Side-chain choices in a minibinder against a DUF3718 protein

A methionine, set among aromatic and aliphatic neighbours on a helix, marks the site considered here. It belongs to a DUF3718 domain-containing protein from Pseudomonadota, and the binder is a helical miniprotein of 93 residues. All structures and binding outcomes described here are computational predictions, and none comes from an assay.

Target sequence: MILKYSAALIFGVIASSQVFAQDLQAKKANEDIMVCMYKAAIDLDDGVSGVNSLAPIIADWCKKESDRFYQIMRRGINGPIDERVARQAIREKDLEMASRIILMKRADERKARQQR

Starting binder: KIDFLKLWNKLWIEVLKLLFGKYPDNPEERKERKKKVKKVIKKIEKFMKEIKKAADDEDDDDEKELKQLMYDSLKKFKKKLEENFPDYFESAQ

Backbone model:
């Protein structure tokens, strides 16, 4: 009775924890990329350089965080990985994220100037 | 209003999971993968329609540019899914 319910509860919790841990690790790794890119944008963006020129530089600056995210995603895939397609997809994601973060940082600075 | 950044963050994880796995050789695995791809592409198309309308209606230049960037990225990922899962889209040509 108690052991039966405890075993089922423990099994359910362990399985759910592994799924939550994988999703949480991916979310946290992605947040680490975003934090890295925002800090890089503060240091590297002069406010006038083309976003398409700056985004690759920021993405490369945060390569360590991006590689960690890649490995977390890879570990979550059951079966063979298409390494070329996966690397291309991560690169496109990082470029979009860097571009978006540059634009958000510039918008934040513009609003701050308007309030002064 | 729709929180496009929250929807975007959730959607692209689904897209990446589909792109990371090799296109399966097994017919039953292909069938299941095709169902997932169709579902995700429908989500992308819906999101593209919504964000394009929101971008067209946007008066703030910064917000408009952000929405346009997200639209362009969705289009690229949709194309990448279509290229990696051709069995769905061969007859649409």

The binder's first helix lies against target Met73 and its neighbours, while its third runs past target Leu103 toward Arg110. Each variant is compared with the parent sequence, the best design up to that point. Replaced residues are always the binder's, and the partners they touch are the target's. Replacements come in pairs, so neither can be judged alone.

The first variant combines Lys17 to Tyr with Asp62 to Tyr. Lys17 forms a salt bridge with target Asp23 and touches Ile77, while Asp62 bridges to Arg110 and touches Ala107. Predicted binding is weaker. Tyr17 hydrogen-bonds to Gln22 and lies on Met73, Gly76 and Ile77, and Tyr62 adds Leu103 and hydrogen-bonds to Arg110. These contacts apparently do not repay the loss of two charge pairs.

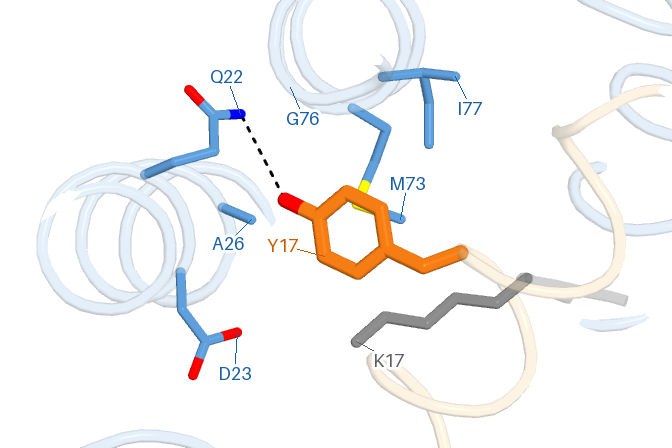
Lys17 to Tyr near target Gln22, Asp23, Met73 and Ile77, with the old side chain gray, the new one orange and target residues blue. Only one of the repeated predictions is pictured each time, with dashes for its possible hydrogen bonds; the text follows the consensus of the predictions, so the two can differ.

Asp62 to Ala is paired with Glu65 to Leu, where the glutamate rests on target Leu103. The pair is predicted to be deleterious. Leu65 finds no additional partner, and Ala62 scarcely reaches Ala107 or Arg110, so the salt bridge is probably surrendered for little in return.

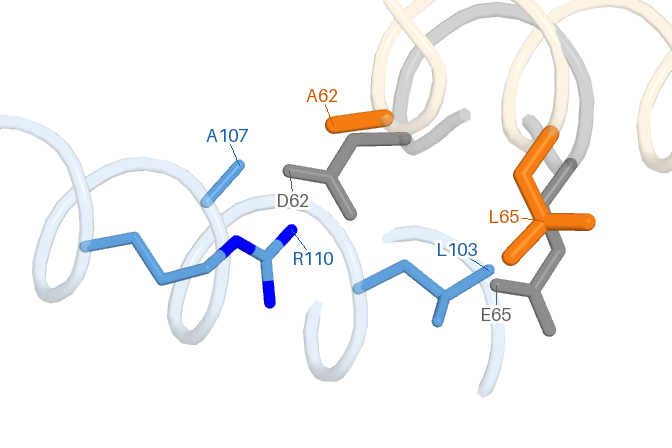
Asp62 to Ala and Glu65 to Leu, with target Leu103, Ala107 and Arg110.

Next come Phe20 to Met and Met70 to Ala. Phe20 sits among target Tyr70, Met73, Arg74, Ile77, Ala86 and Ile90, with a backbone hydrogen bond to Asp82, while binder Met70 has no stable partner. Predicted binding is stronger, and this variant becomes the parent sequence. Met20 keeps all those contacts except Ile90, Ala70 grazes Arg100, and binder Trp8 shifts from Glu96 to Lys93 and Met97. A flexible hydrophobic chain may fit the pocket more easily than a ring, or the smaller residue at 70 may let the helices settle.

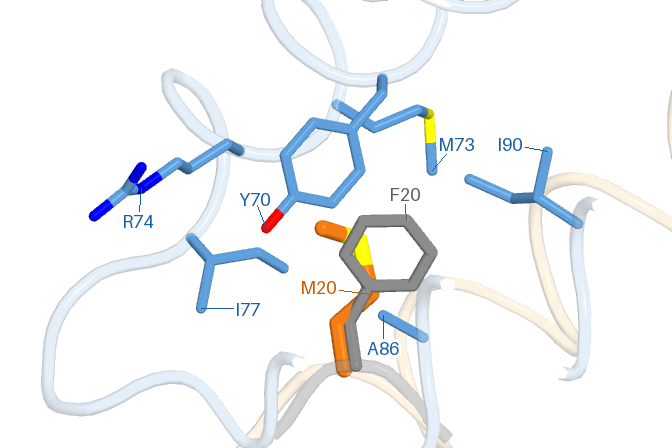
Phe20 to Met among target Tyr70, Met73, Arg74, Ile77, Ala86 and Ile90.

Lys22 to Met is tried with Asp62 to Tyr. Lys22 lies along the target loop from Pro80 to Asp82, making a backbone hydrogen bond to Pro80, and Asp62 still pairs with Arg110. Here predicted binding weakens. Met22 keeps the packing but not the hydrogen bond, and Tyr62 touches Ala107 and Arg110 without a salt bridge. Either loss could be responsible.

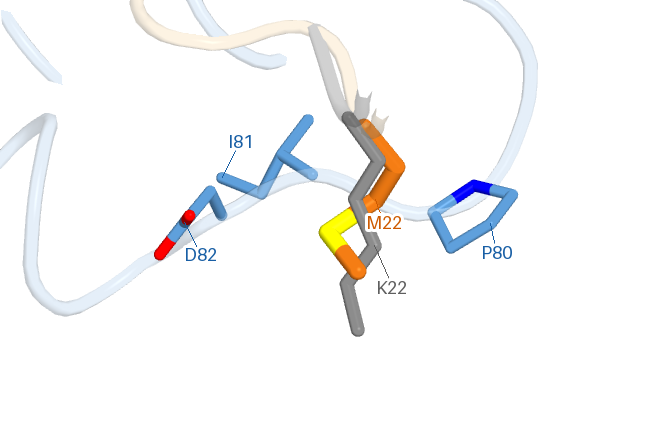
Lys22 to Met beside target Pro80, Ile81 and Asp82.

Leu16 to Val alters a residue nestled against target Phe69, Met73 and Ile90, and the accompanying Glu63 to Gln alters the partner of Lys111. The result is weaker predicted binding. Val16 no longer reaches Phe69, and Gln63 has no lasting contact. The shorter side chain likely underfills the hydrophobic patch, and the missing charge pair may add to the cost.

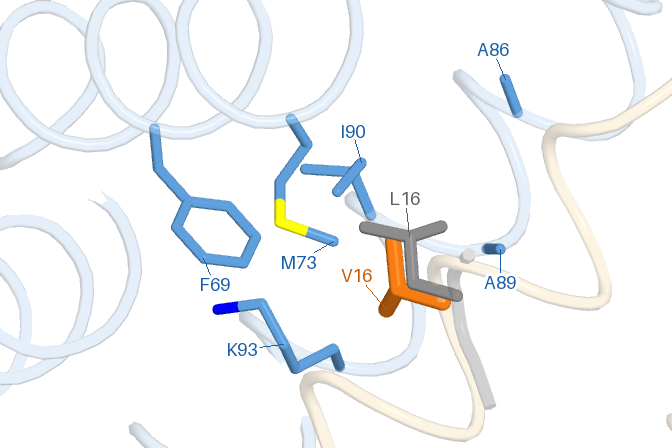
Leu16 to Val near target Phe69, Met73 and Ile90.

Ile13 to Val and Met20 to Gln both fall in the first helix. Ile13 touches target Ala26, Lys27, Phe69 and Met73, and Met20 fills the pocket beside Tyr70. They are predicted to be strongly deleterious. No reliable binding arrangement emerges, so new contacts cannot be described. Burying a polar amide while trimming a nearby hydrophobic residue plausibly undermines the core of the interface.

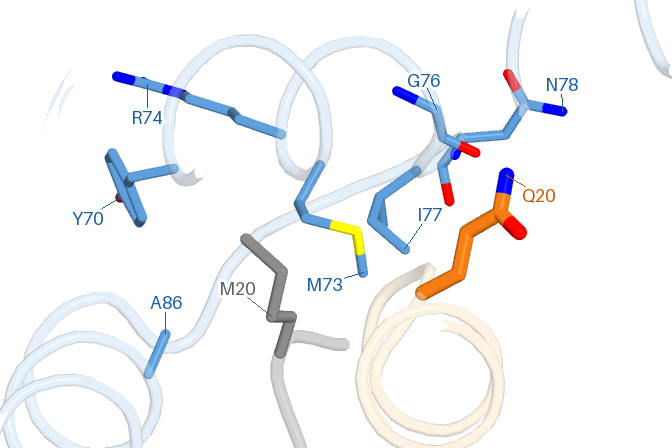
Met20 to Gln, with the variant superimposed on the parent's pose, near target Tyr70, Met73, Arg74 and Ile77.

Lys17 to Ala joins Met20 to Phe. Lys17 pairs with target Asp23 and touches Met73, and Met20 occupies its pocket. Predicted binding falls below that of the parent sequence. Phe20 regains Ile90, but Ala17 loses the salt bridge and only brushes Met73 and Ile77. The result fits a preference for methionine at 20, for lysine at 17, or both.

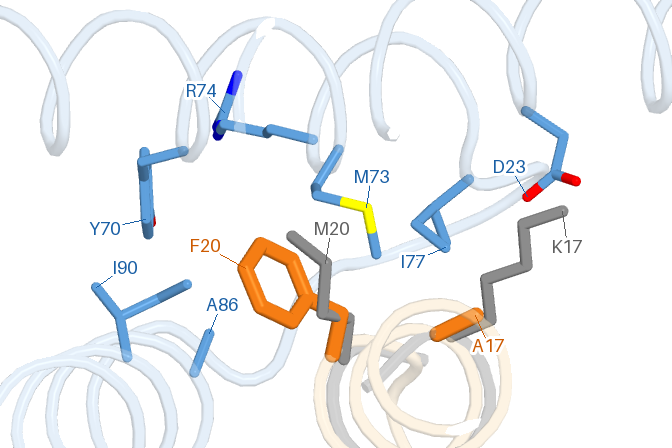
Met20 to Phe and Lys17 to Ala, with target Asp23, Tyr70, Met73, Ile77 and Ile90.

Another variant carries Asn9 to Leu and Asp62 to Trp, changing the hydrogen-bond partner of target Asn30 and the salt-bridge partner of Arg110. Predicted binding is much weaker. Leu9 touches Asn30 and Met97, and Trp62 covers Leu103, Ala107 and Arg110. Both polar interactions vanish, as do the links from binder Lys22 to the Pro80 backbone and from binder Glu63 to Lys111, suggesting that the new side chains disturb the wider fit.

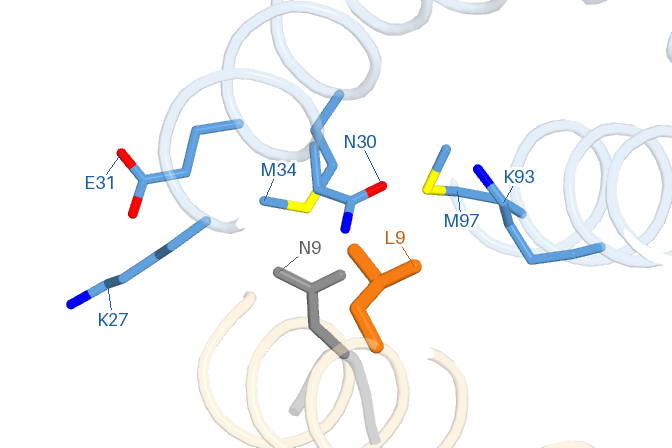
Asn9 to Leu near target Asn30, Met34 and Met97.

Glu65 to Tyr and Asn84 to Phe replace residues that now only skim target Leu103 and Val85, respectively. This combination is predicted to be highly deleterious. Tyr65 remains marginal and Phe84 finds no consistent partner, while binder Trp8 loses Lys93 and Met97 and binder Trp12 loses Phe69. The local contacts do not explain so large an effect.

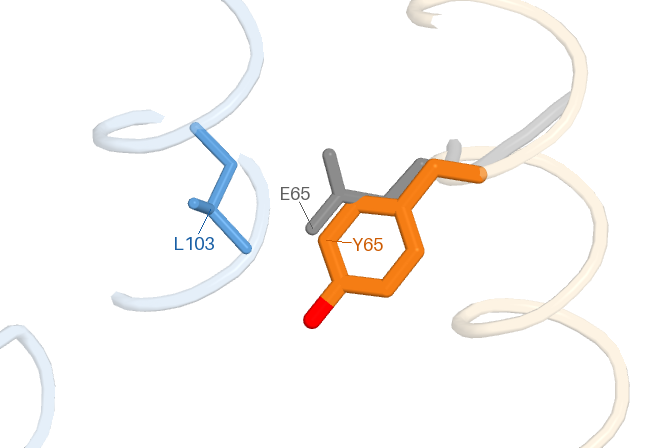
Glu65 to Tyr beside target Leu103, with the parent binder superimposed on the new pose.

Asp62 to Leu comes with Leu66 to Ile. Asp62 touches target Ala107 and pairs with Arg110, and Leu66 rests on Leu103 and Met104. The pair is predicted to be beneficial and enters the parent sequence. Ile66 keeps the same partners, Leu62 spreads over Leu103, Arg106, Ala107 and Arg110, and binder Asp60 and Asp61 now bridge to Arg110. Leucine seems to cover the nonpolar surface, including the arginine stems, while its neighbours take over the charge pairing. That handover is not seen with alanine, tyrosine or tryptophan, although Ile66 may share the credit.

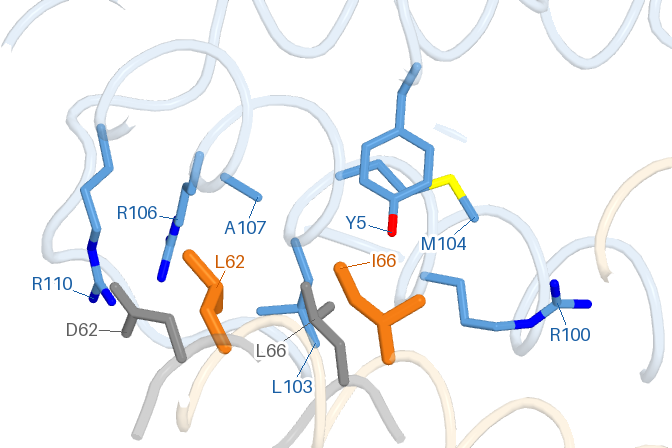
Asp62 to Leu and Leu66 to Ile, with target Leu103, Met104, Arg106, Ala107 and Arg110.

Leu5 to Met and Leu69 to Thr change residues lying on target Met104 and on Ser99 and Arg100, respectively. Predicted binding drops sharply. Met5 adds Met34, but Thr69 keeps only Arg100, and binder Leu62 leaves Leu103. Threonine is short and less comfortable in a helix, so it may loosen this stretch.

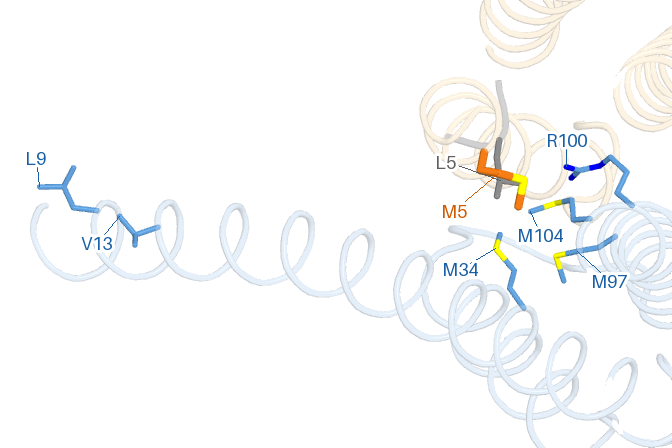
Leu5 to Met near target Met34, Met97, Arg100 and Met104.

Asn9 to Asp is combined with Gly21 to Lys. Asn9 hydrogen-bonds to target Asn30 and touches Met34, while Gly21 grazes Ile77 and Pro80. The change is predicted to be neutral, and the parent sequence stays. Asp9 trades its hydrogen bond for salt bridges to Lys93 and Arg100, and Lys21 touches Ile77 and bonds to the Asn78 backbone. Binder Trp8 loses Met97 and Arg100, so gains and losses may cancel.

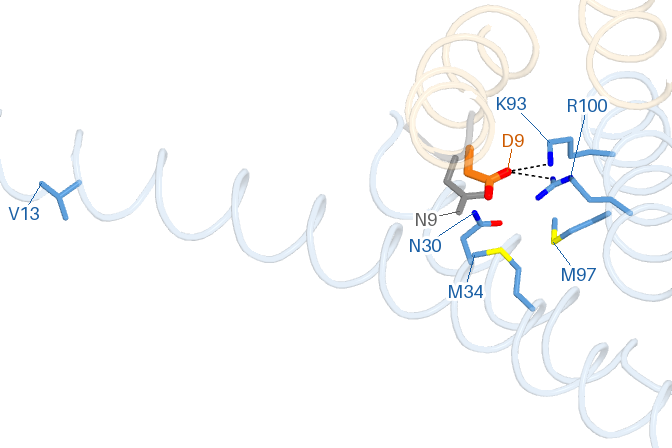
Asn9 to Asp near target Asn30, Met34, Lys93 and Arg100.

Leu19 to Phe accompanies Ser73 to Asp. Leu19 lies on target Val85, and Ser73 hardly meets Glu96 and Arg100. Predicted binding is far weaker. Phe19 still touches only Val85, and Asp73 gains a salt bridge to Arg100 but sits close to Glu96. Repulsion between the two carboxylates is a likely contributor.

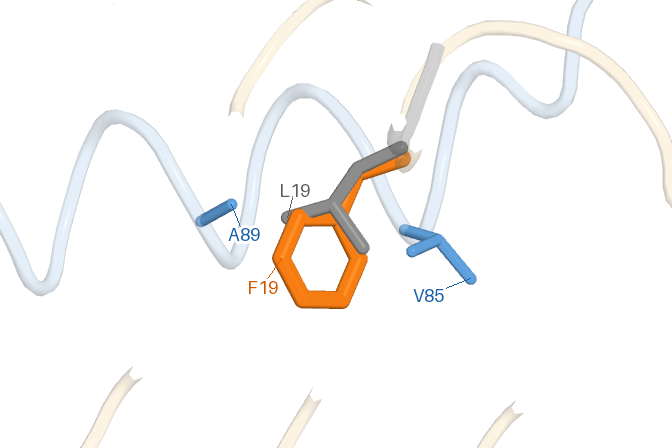
Leu19 to Phe beside target Val85 and Ala89.

Asn9 to Asp is also tried with Leu69 to Thr, altering the contacts with target Asn30 and Met34 and with Ser99 and Arg100. Together they are predicted to be deleterious. Asp9 keeps the asparagine's contacts but forms no salt bridges, Thr69 again loses Ser99, and both binder Trp8 and Trp12 shed partners. An unpaired charge and a shortened side chain could each contribute.

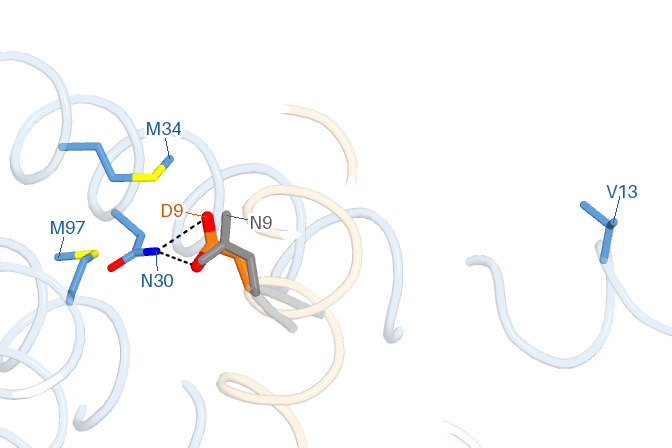
Asn9 to Asp with target Val13, Asn30, Met34 and Met97.

Lys6 to Met, at a position without a regular target partner, is paired with Asn9 to Asp, beside Asn30 and Met34. Much weaker binding is predicted. Met6 just reaches Lys27, and Asp9 keeps its hydrogen bond without gaining salt bridges. Binder Trp8 and Trp12 lose the same partners as in the preceding variant, which may matter, but the contacts leave the larger penalty unexplained.

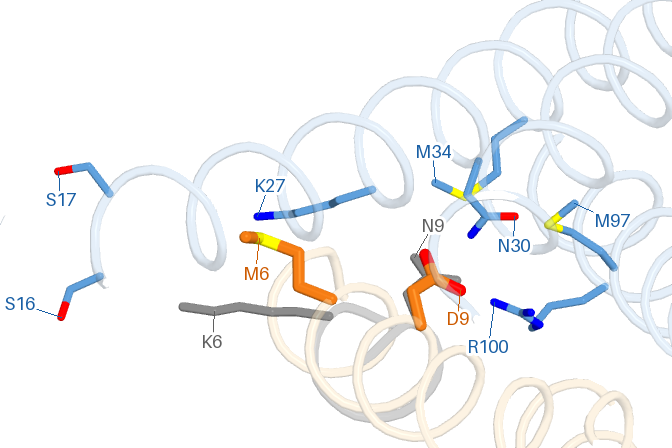
Asn9 to Asp and Lys6 to Met, with target Lys27, Asn30 and Met34.

Leu62 to Arg and Glu63 to Ser change adjacent residues, the first covering target Leu103, Arg106, Ala107 and Arg110, the second now just brushing Ala107. Predicted binding weakens greatly. Arg62 packs only against Ala107, with its charge near Arg110, and Ser63 has no steady partner. Binder Asp61 also loses its salt bridge. Adding positive charge and removing negative charge probably suits this basic patch poorly.

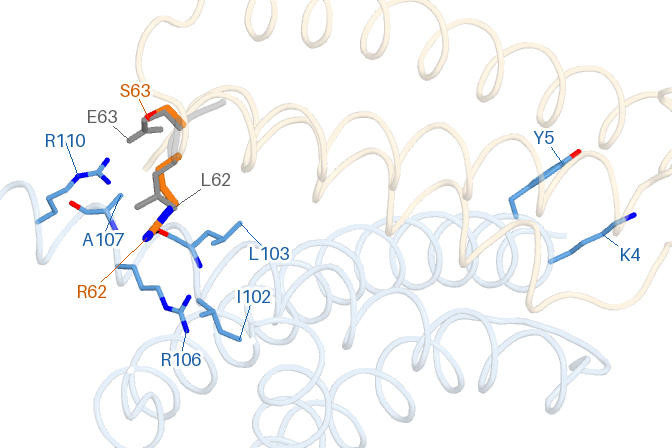
Leu62 to Arg and Glu63 to Ser, with target Leu103, Arg106, Ala107 and Arg110.

Trp12 to Gln is made with Arg33 to Gln. Trp12 spans target Phe69, Ala89, Ile90 and Lys93, whereas Arg33, in the second helix, has no stable target contact. Predicted binding is weaker. Gln12 hydrogen-bonds to Asn30 but retains only Lys93 of the former partners, and Gln33 stays off the interface. Losing the broad indole surface is the likelier cause.

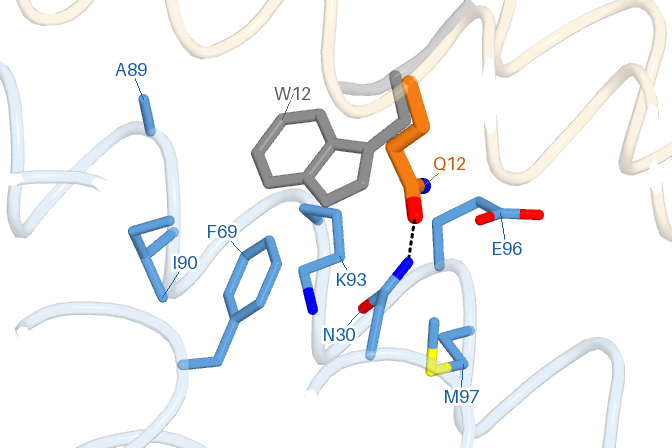
Trp12 to Gln near target Asn30, Phe69, Ala89, Ile90 and Lys93.

The best design overall carries Phe20 to Met, Met70 to Ala, Asp62 to Leu and Leu66 to Ile. Its predicted binding is much stronger than that of the starting binder, and its interface is modelled with confidence.

Final binder: KIDFLKLWNKLWIEVLKLLMGKYPDNPEERKERKKKVKKVIKKIEKFMKEIKKAADDEDDDLEKEIKQLAYDSLKKFKKKLEENFPDYFESAQ

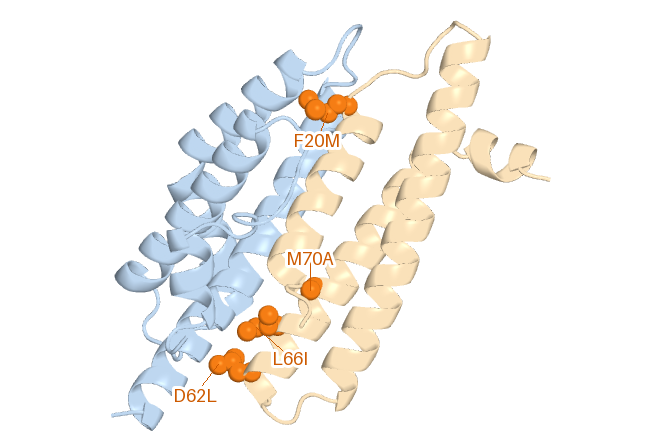
The final complex, with the target pale blue, the binder pale orange and side chains that differ from the start as orange spheres.

Against this target, the predictions favor a hydrophobic face on the binder's first helix. Trp12, Ile13, Leu16 and Met20 cover the patch around target Phe69, Met73 and Ile90, and binder Trp8 lies on Lys93, Met97 and Arg100. At the margins, they favor keeping binder Lys17, Asn9 for its hydrogen bond to target Asn30, and Lys22 along the Pro80 loop. On the third helix they favor medium aliphatic side chains at 62, 66 and 69, with acidic residues at 60 and 61 to meet target Arg110. They disfavor shrinking the hydrophobic core or making it polar, adding aromatic bulk at the rim, and placing like charges beside target Glu96 or Arg110.